The target was the HPt domain of pseudo histidine-containing phosphotransfer protein 1 from rice, Oryza sativa subsp. japonica: SPNFVEEVVTLFFKDSGRLMSNIEQALEKYPRDFNRWDTYMQQLKGSCSSIGASRMKNECMSFRDSCGQGNVEGCMRSFQKVKREHAVLRQKLESY

The starting antibody Fv, numbered sequentially along each chain, was: VH: QVQLVQSGAEVKKPGASVKVSCKASGYSFTSYYIEWVRQAPRQGLEWMGEINVYLGTTRLNQKFKDRVTMTRDTSTSTVYMELSSLRSEDTAVYYCARDSKKILMAYWGQGTLVTVSS VL: DIVMTQTPLSLSVTPGQPASISCRSSQSLVDDNGNINLYWYLHKPGQPPQLLIYEASNRYSGVPDRFSGSGSGTDFTLKISRVEAEDVGVYYCMQPLEYPWTFGGGTKVEIK

The two are predicted to dock like this:
């Protein structure tokens, strides 16, 4: 049903938007708190898995790898890529 | 393999500025913060501040905020700390330091002696 | 600022004997994750500081097992089970929980 798909997509963007905001705030408020960042990103990765957003999920995984390595640049670059893939996905689904 | 090589000793007069360099090698320069720590003669260690080498943003000890500037040059893999309006109590050995993964200030430069005298 | 207080200011130790250094913080160093934000550094003359212990009790790579750290909250201890000549220097505790990061005043360890 078109209404079911739209509702699932709407819920995903609401939840992922909140999670991305939490991560963005944590990056600024808790510098080098990689465990905290990883915990939030794990939740976002789970949301991506639930709807099959594989490109976005891959960038979430890259972020988590960088957290494990203590790689500040890697975390920040990967988060920017997560935001970019999120925006791309939103644009595709809104044109539907 | 990680190396932090600092610029040589400097002698300055009160009121002058000094700019100490810390050249990094053996790792991805922008992946880690660089800390600056100093020790005046017969004194303890004192944290001066840090730079996010990727963003170029800094967090500075408020004691020095108006007198210290930290910058980096990604093309030469070098971080700089500049201390202005020098006083005799700024005579110290200045160190740069980097984390080992998540473990703070595990790698240290050799130190740069700055002497402030009339 | 978090104040870090070390005692004693100096120790004179017979080689092979134990040494114990205390560090107390003006507030708890346990963060929201349960991690203990307390580091120990050794500063030998003519050398940069070297990391001994991170997060209160973890020995950094290459640090001999005669060094051990303990404590939580505001009260921390560094122990050297058998002091050797190479252990001479000034020991500092440090907290990275809050900016500015602060060090203890140092404990000088000498051999008798």

Every structure and binding outcome here came from computation, and none was measured.

The first candidate carried heavy-chain S100Y, and its predicted binding seemed level with that of the starting design, our incumbent. Neither serine nor tyrosine at this CDR-H3 position made lasting contact with the target, so the ring apparently had nothing to add. The serine stayed.

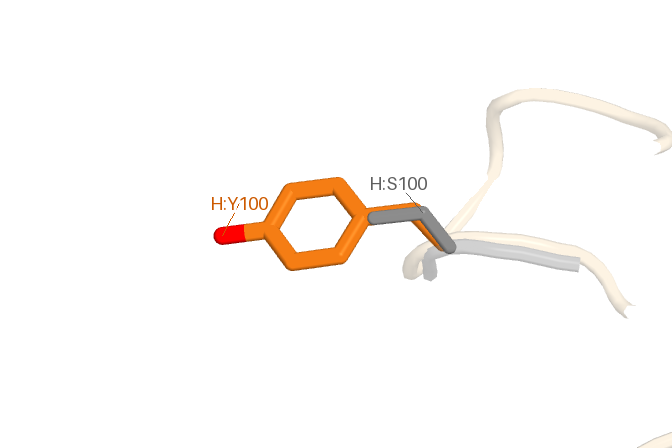
Heavy-chain S100Y, with the old side chain gray and the new orange; target residues, otherwise blue, are too distant to appear. Dashes in these pictures mark polar contacts in a single prediction; a bond that most other predictions lack is treated as absent in the text.

Next, heavy-chain N52L with light-chain N33L+A56G was compared with the incumbent, and its modelled binding was judged better. In CDR-H2, asparagine had only grazed target V72 and M76, whereas leucine nestled against both, a natural match for nonpolar side chains. In CDR-L1, position 33 traded a hydrogen bond to target D33 for packing against target R36. Light-chain position 56 remained out of contact, and heavy-chain S31 gained a hydrogen bond to target E73. No swap could be credited alone, and all three went forward.

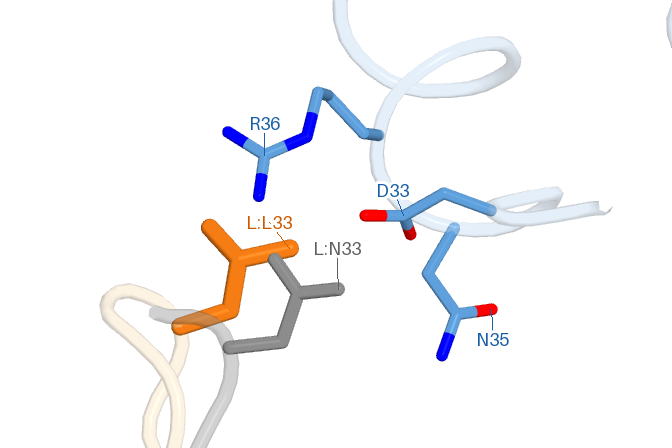
Light-chain N33L beside target D33, N35 and R36.

With heavy-chain T30R+E50W+L104E, recognition of the target was predicted to deteriorate. The new arginine turned a hydrogen bond with target E73 into a salt bridge, and the new glutamate paired with target R32. But tryptophan replaced the salt bridge from CDR-H2 to R32 with packing, and contacts elsewhere with target P31, M76 and R77 disappeared. Perhaps its bulk disturbed the fit. The incumbent stood.

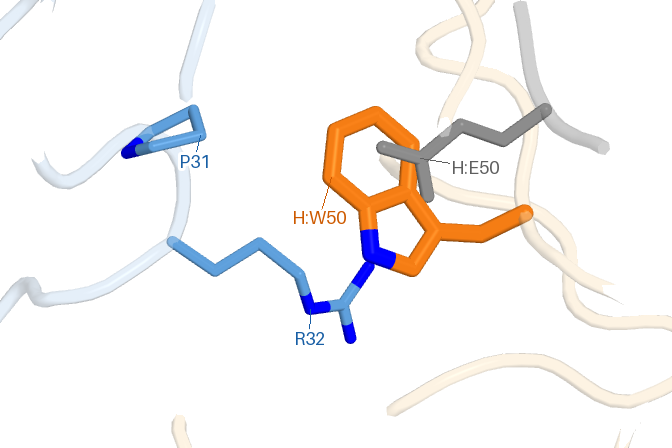
Heavy-chain E50W beside target P31 and R32.

For heavy-chain Y33Q+K102H with light-chain D32E, computed binding strength was far lower than the incumbent's. The tyrosine had rested against target R32 and V72, the lysine had engaged target F34, N35 and G68, and the aspartate had paired with target R36. The candidate could not be placed reliably on the target, leaving the responsible swap unknown, and it was dropped.

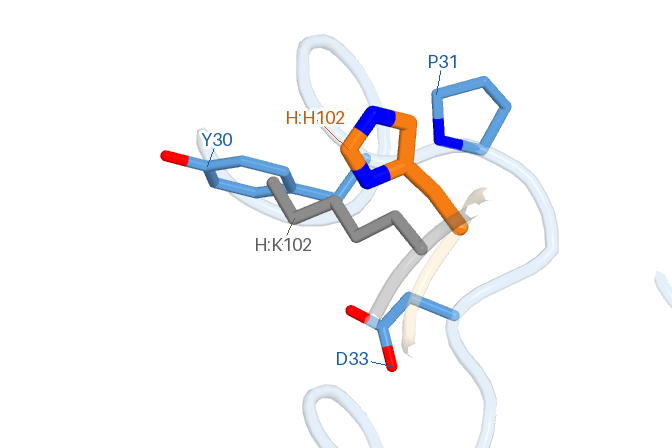
Heavy-chain K102H near target Y30, P31 and D33, with the old binder overlaid on the new pose.

Heavy-chain Y33K+L55I+L104Q was then assessed, and its predicted binding was judged far worse, with no dependable docking arrangement. Both leucines had made only glancing contacts, while the CDR-H1 tyrosine had lain against target R32 and V72. Replacing that ring with a positive charge beside an arginine was a plausible cause, though not isolated. Nothing was kept.

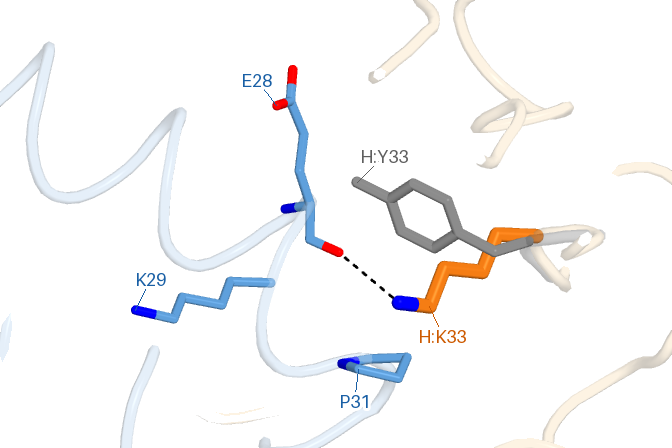
Heavy-chain Y33K near target E28, K29 and P31, with the old binder overlaid on the new pose.

Under heavy-chain D99R+L104E with light-chain D32W, recognition was expected to deteriorate sharply. The two aspartates had formed salt bridges with target R32 and R36, respectively. Reversing one charge and removing the other probably spoiled that complementarity, although the pose was too uncertain to read new contacts. The incumbent remained.

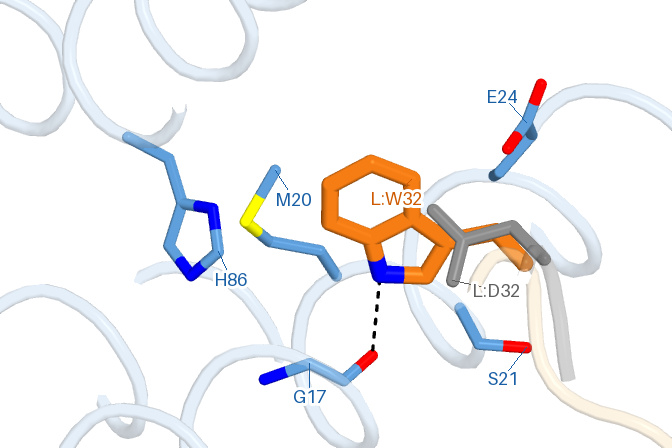
Light-chain D32W near target M20, S21, E24 and H86, with the old binder overlaid on the new pose.

Predicted binding for heavy-chain V53P+M105L with light-chain L33M came out stronger than the incumbent's. Neither heavy-chain position held a target contact before or after, and methionine leaned on target R36 as leucine had. Heavy-chain Y32 gained packing against target N71, so the loops may have settled differently, but the contacts did not single out a swap. This became the incumbent.

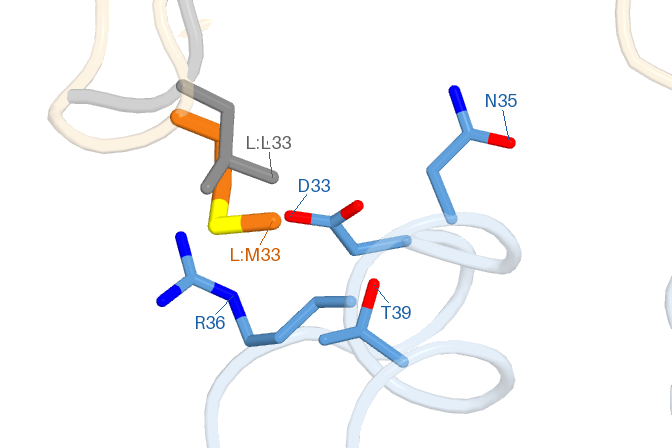
Light-chain L33M beside target D33, N35, R36 and T39.

Light-chain N35L was weighed against it, and modelled binding was judged equivalent. This CDR-L1 position lost a faint contact with the target's own N35, while heavy-chain L104 settled against target R32. Neither change seemed to matter much, and the swap was left behind.

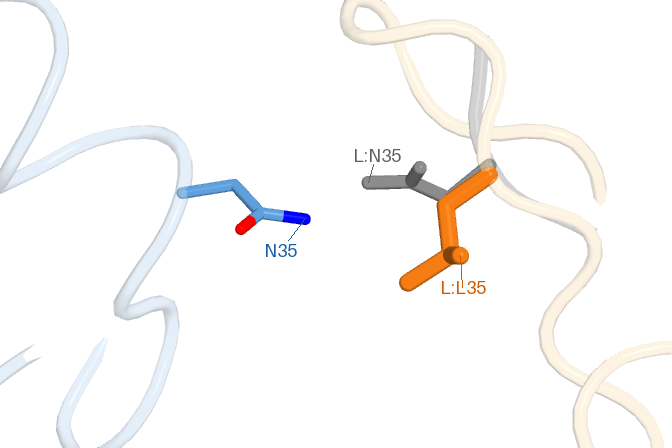
Light-chain N35L beside target N35.

With heavy-chain R59Y+K102I and light-chain M33Q, recognition was predicted to continue essentially unaltered. Glutamine still lay against target R36, but both heavy-chain positions lost their contacts, and heavy-chain E35 lost its salt bridge to target R32. The contacts did not explain why those losses cost so little. The incumbent was retained.

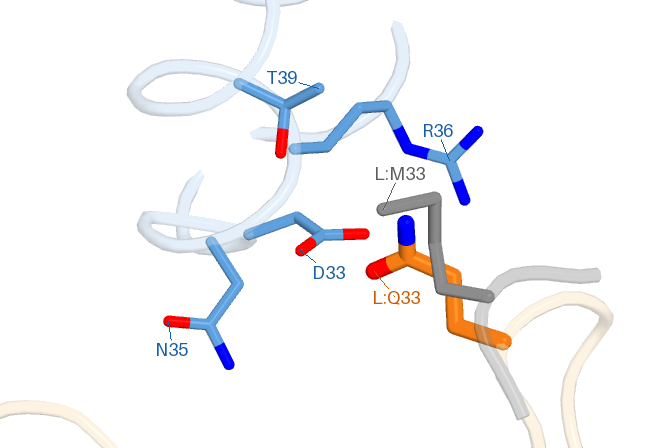
Light-chain M33Q beside target D33, N35, R36 and T39.

Computed binding for light-chain D31N+M33N+N35I seemed weaker than the incumbent's. Neutralizing position 31 removed a negative charge close to target D33, normally a sensible move. However, asparagine at 33 only brushed target D33 and R36, isoleucine at 35 stayed marginal, and heavy-chain L55 slipped off target M76. Lost packing may have outweighed any electrostatic relief, and the swaps were discarded.

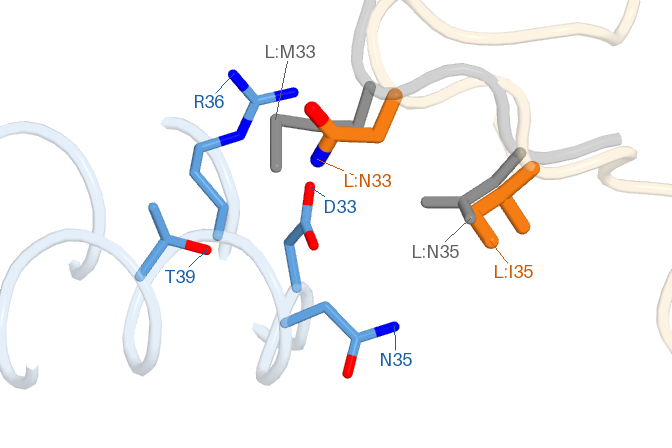
Light-chain M33N+N35I beside target D33, N35, R36 and T39.

Heavy-chain S100Y with light-chain M33N+N37Y faced the same incumbent, and its predicted binding was judged probably worse. Light-chain Y37 and N35 gained hydrogen bonds to target D33 and N35, respectively, while the heavy-chain tyrosine found no partner. Yet target R36 lost both the methionine's packing and its salt bridge with light-chain D32, which the new bonds may not have repaid. The candidate was set aside.

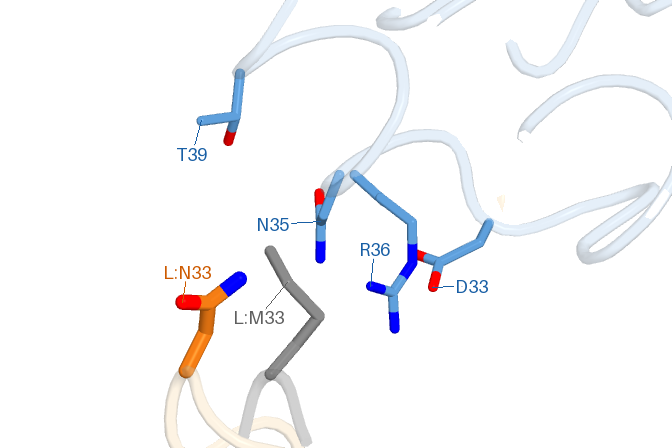
Light-chain M33N beside target D33, N35, R36 and T39.

With heavy-chain L104H alone, recognition was predicted to improve. Leucine at this CDR-H3 position had skimmed target R32, and histidine made no persistent target contact. Elsewhere, heavy-chain S31 gained a backbone hydrogen bond to target E73. The gain belonged to this swap, though its mechanism was unclear and possibly indirect. The histidine joined the incumbent.

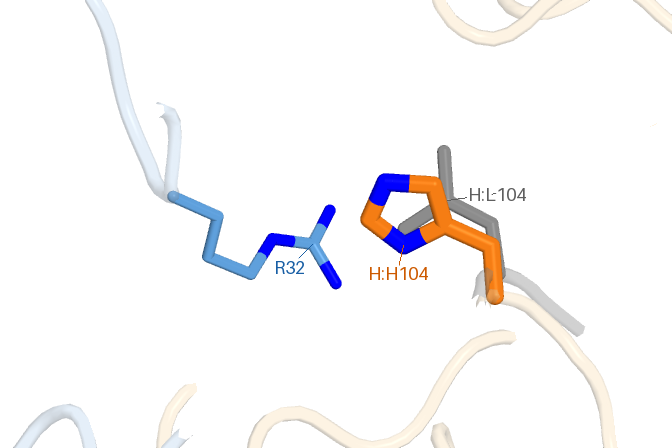
Heavy-chain L104H beside target R32.

Modelled binding strength for heavy-chain K101D+K102W with light-chain Y99W fell far below the incumbent's. The CDR-H3 lysines had contacted target F34, N35, G68 and Q69, while the CDR-L3 tyrosine had covered target P31 and hydrogen-bonded to target R32. No trustworthy pose emerged. A charge reversal and two bulky rings may have been too much to accommodate, and none was kept.

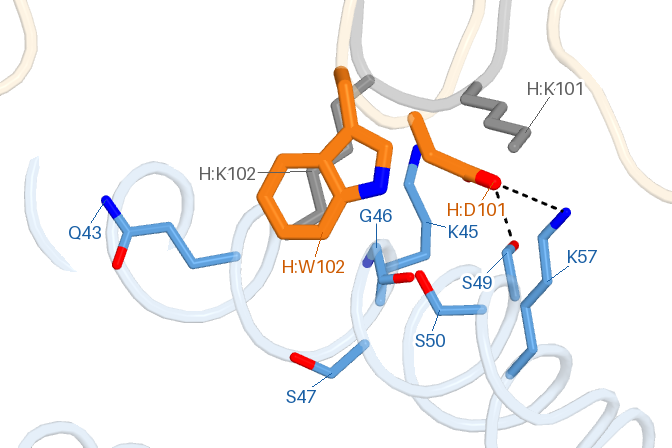
Heavy-chain K101D+K102W near target Q43, K45, S49 and K57, with the old binder overlaid on the new pose.

Light-chain N35L was tried again, now alongside heavy-chain H104, and its computed binding was judged equivalent. It gave up only a fleeting touch on target N35, which again appeared dispensable. The asparagine stayed.

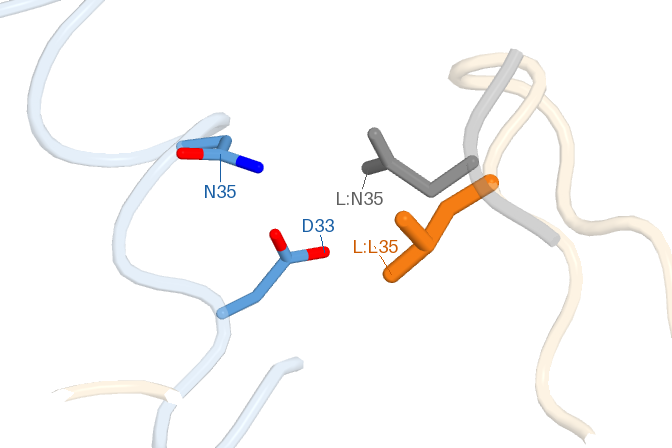
Light-chain N35L beside target D33 and N35.

When heavy-chain S100Y was applied to this incumbent, recognition was expected to stay about the same. As before, neither side chain engaged the target steadily, and the serine was retained.

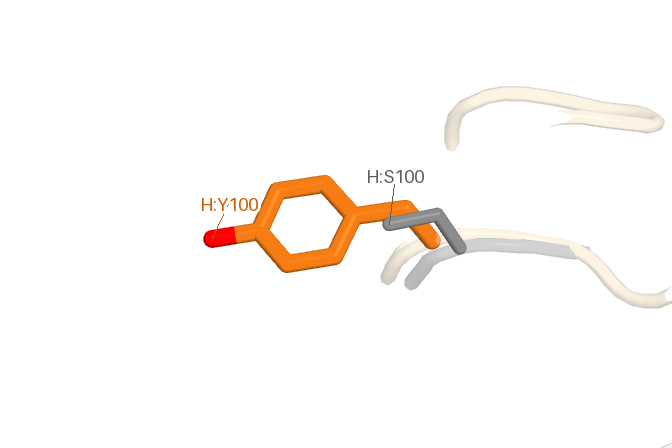
Heavy-chain S100Y, with no target residue near enough to draw.

Predicted binding for light-chain W101T seemed slightly weaker than the incumbent's. The CDR-L3 tryptophan had offered target R32 a broad aromatic surface that little threonine could not supply, and light-chain Y99 lost its hydrogen bond to that arginine. Heavy-chain H104 picked up packing and a hydrogen bond with the same arginine, perhaps softening the loss. The tryptophan stayed.

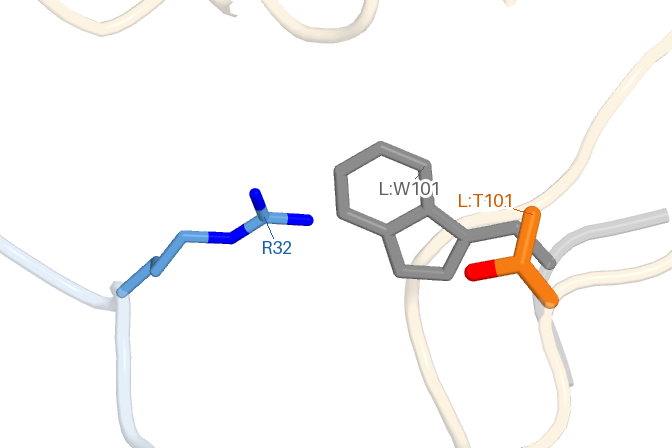
Light-chain W101T beside target R32.

Heavy-chain S100Y with light-chain M33L+N35I was compared with the incumbent, and its modelled binding was judged worse. Leucine reached target N35 as well as R36, while the other two positions remained peripheral. Elsewhere, heavy-chain S31 lost a backbone hydrogen bond to target E73, heavy-chain K102 left target G68, and light-chain Y99 lost its hydrogen bond to target R32. That suggested a wider shift in fit, and the swaps were not adopted.

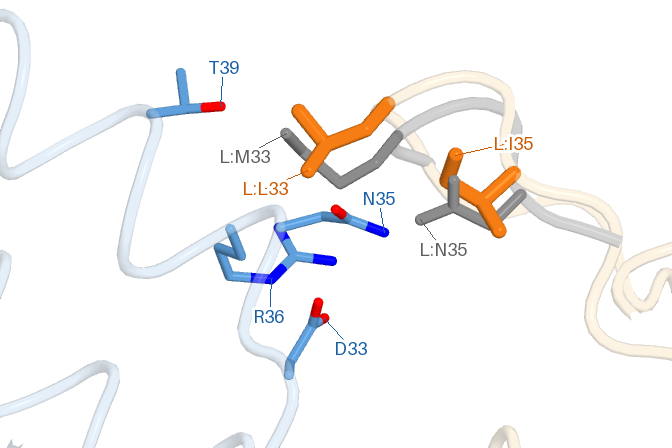
Light-chain M33L+N35I beside target D33, N35, R36 and T39.

The best design overall therefore carried heavy-chain N52L+V53P+L104H+M105L and light-chain N33M+A56G. It was predicted to bind far better than the start, with moderate confidence in the modelled interface.

Its sequence was: VH: QVQLVQSGAEVKKPGASVKVSCKASGYSFTSYYIEWVRQAPRQGLEWMGEILPYLGTTRLNQKFKDRVTMTRDTSTSTVYMELSSLRSEDTAVYYCARDSKKIHLAYWGQGTLVTVSS VL: DIVMTQTPLSLSVTPGQPASISCRSSQSLVDDMGNINLYWYLHKPGQPPQLLIYEGSNRYSGVPDRFSGSGSGTDFTLKISRVEAEDVGVYYCMQPLEYPWTFGGGTKVEIK

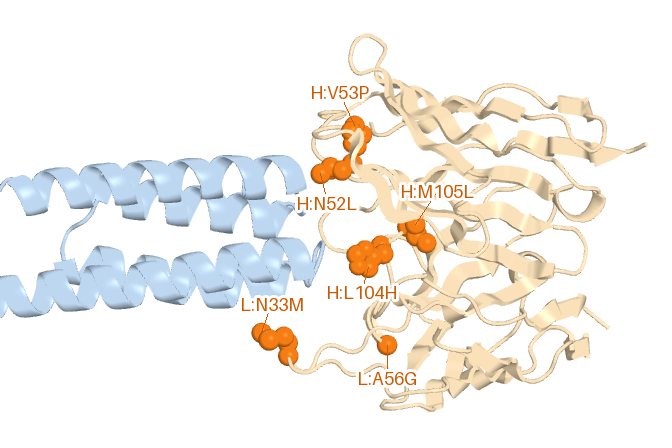
The final complex, with the target pale blue, the binder pale orange and side chains changed from the start as orange spheres.

So what did this target want? The predictions favored surrounding target R32 with acids, at heavy-chain E35, E50 and D99, and aromatic rings, at heavy-chain Y33 and light-chain Y99 and W101. Only W101 among these was tested alone, and the E35 bridge was once lost without evident cost. Around target V72 and M76, the preferred designs offered nonpolar surface from heavy-chain L52, Y54 and L55, with small polar T30 and S31 on that chain hydrogen-bonding to target E73. At target R36, they paired light-chain D32 with a side chain at light-chain 33 long enough to pack, such as methionine. Histidine was favored over leucine at heavy-chain 104, despite lacking a steady contact.

The predictions disfavored combinations that removed heavy-chain Y33, replaced the arginines' acidic partners with bulky or positive residues, shortened light-chain M33 to asparagine, or put an acid and tryptophans at the contacting CDR3 positions. New salt bridges and hydrogen bonds brought no predicted gain when established contacts gave way around them.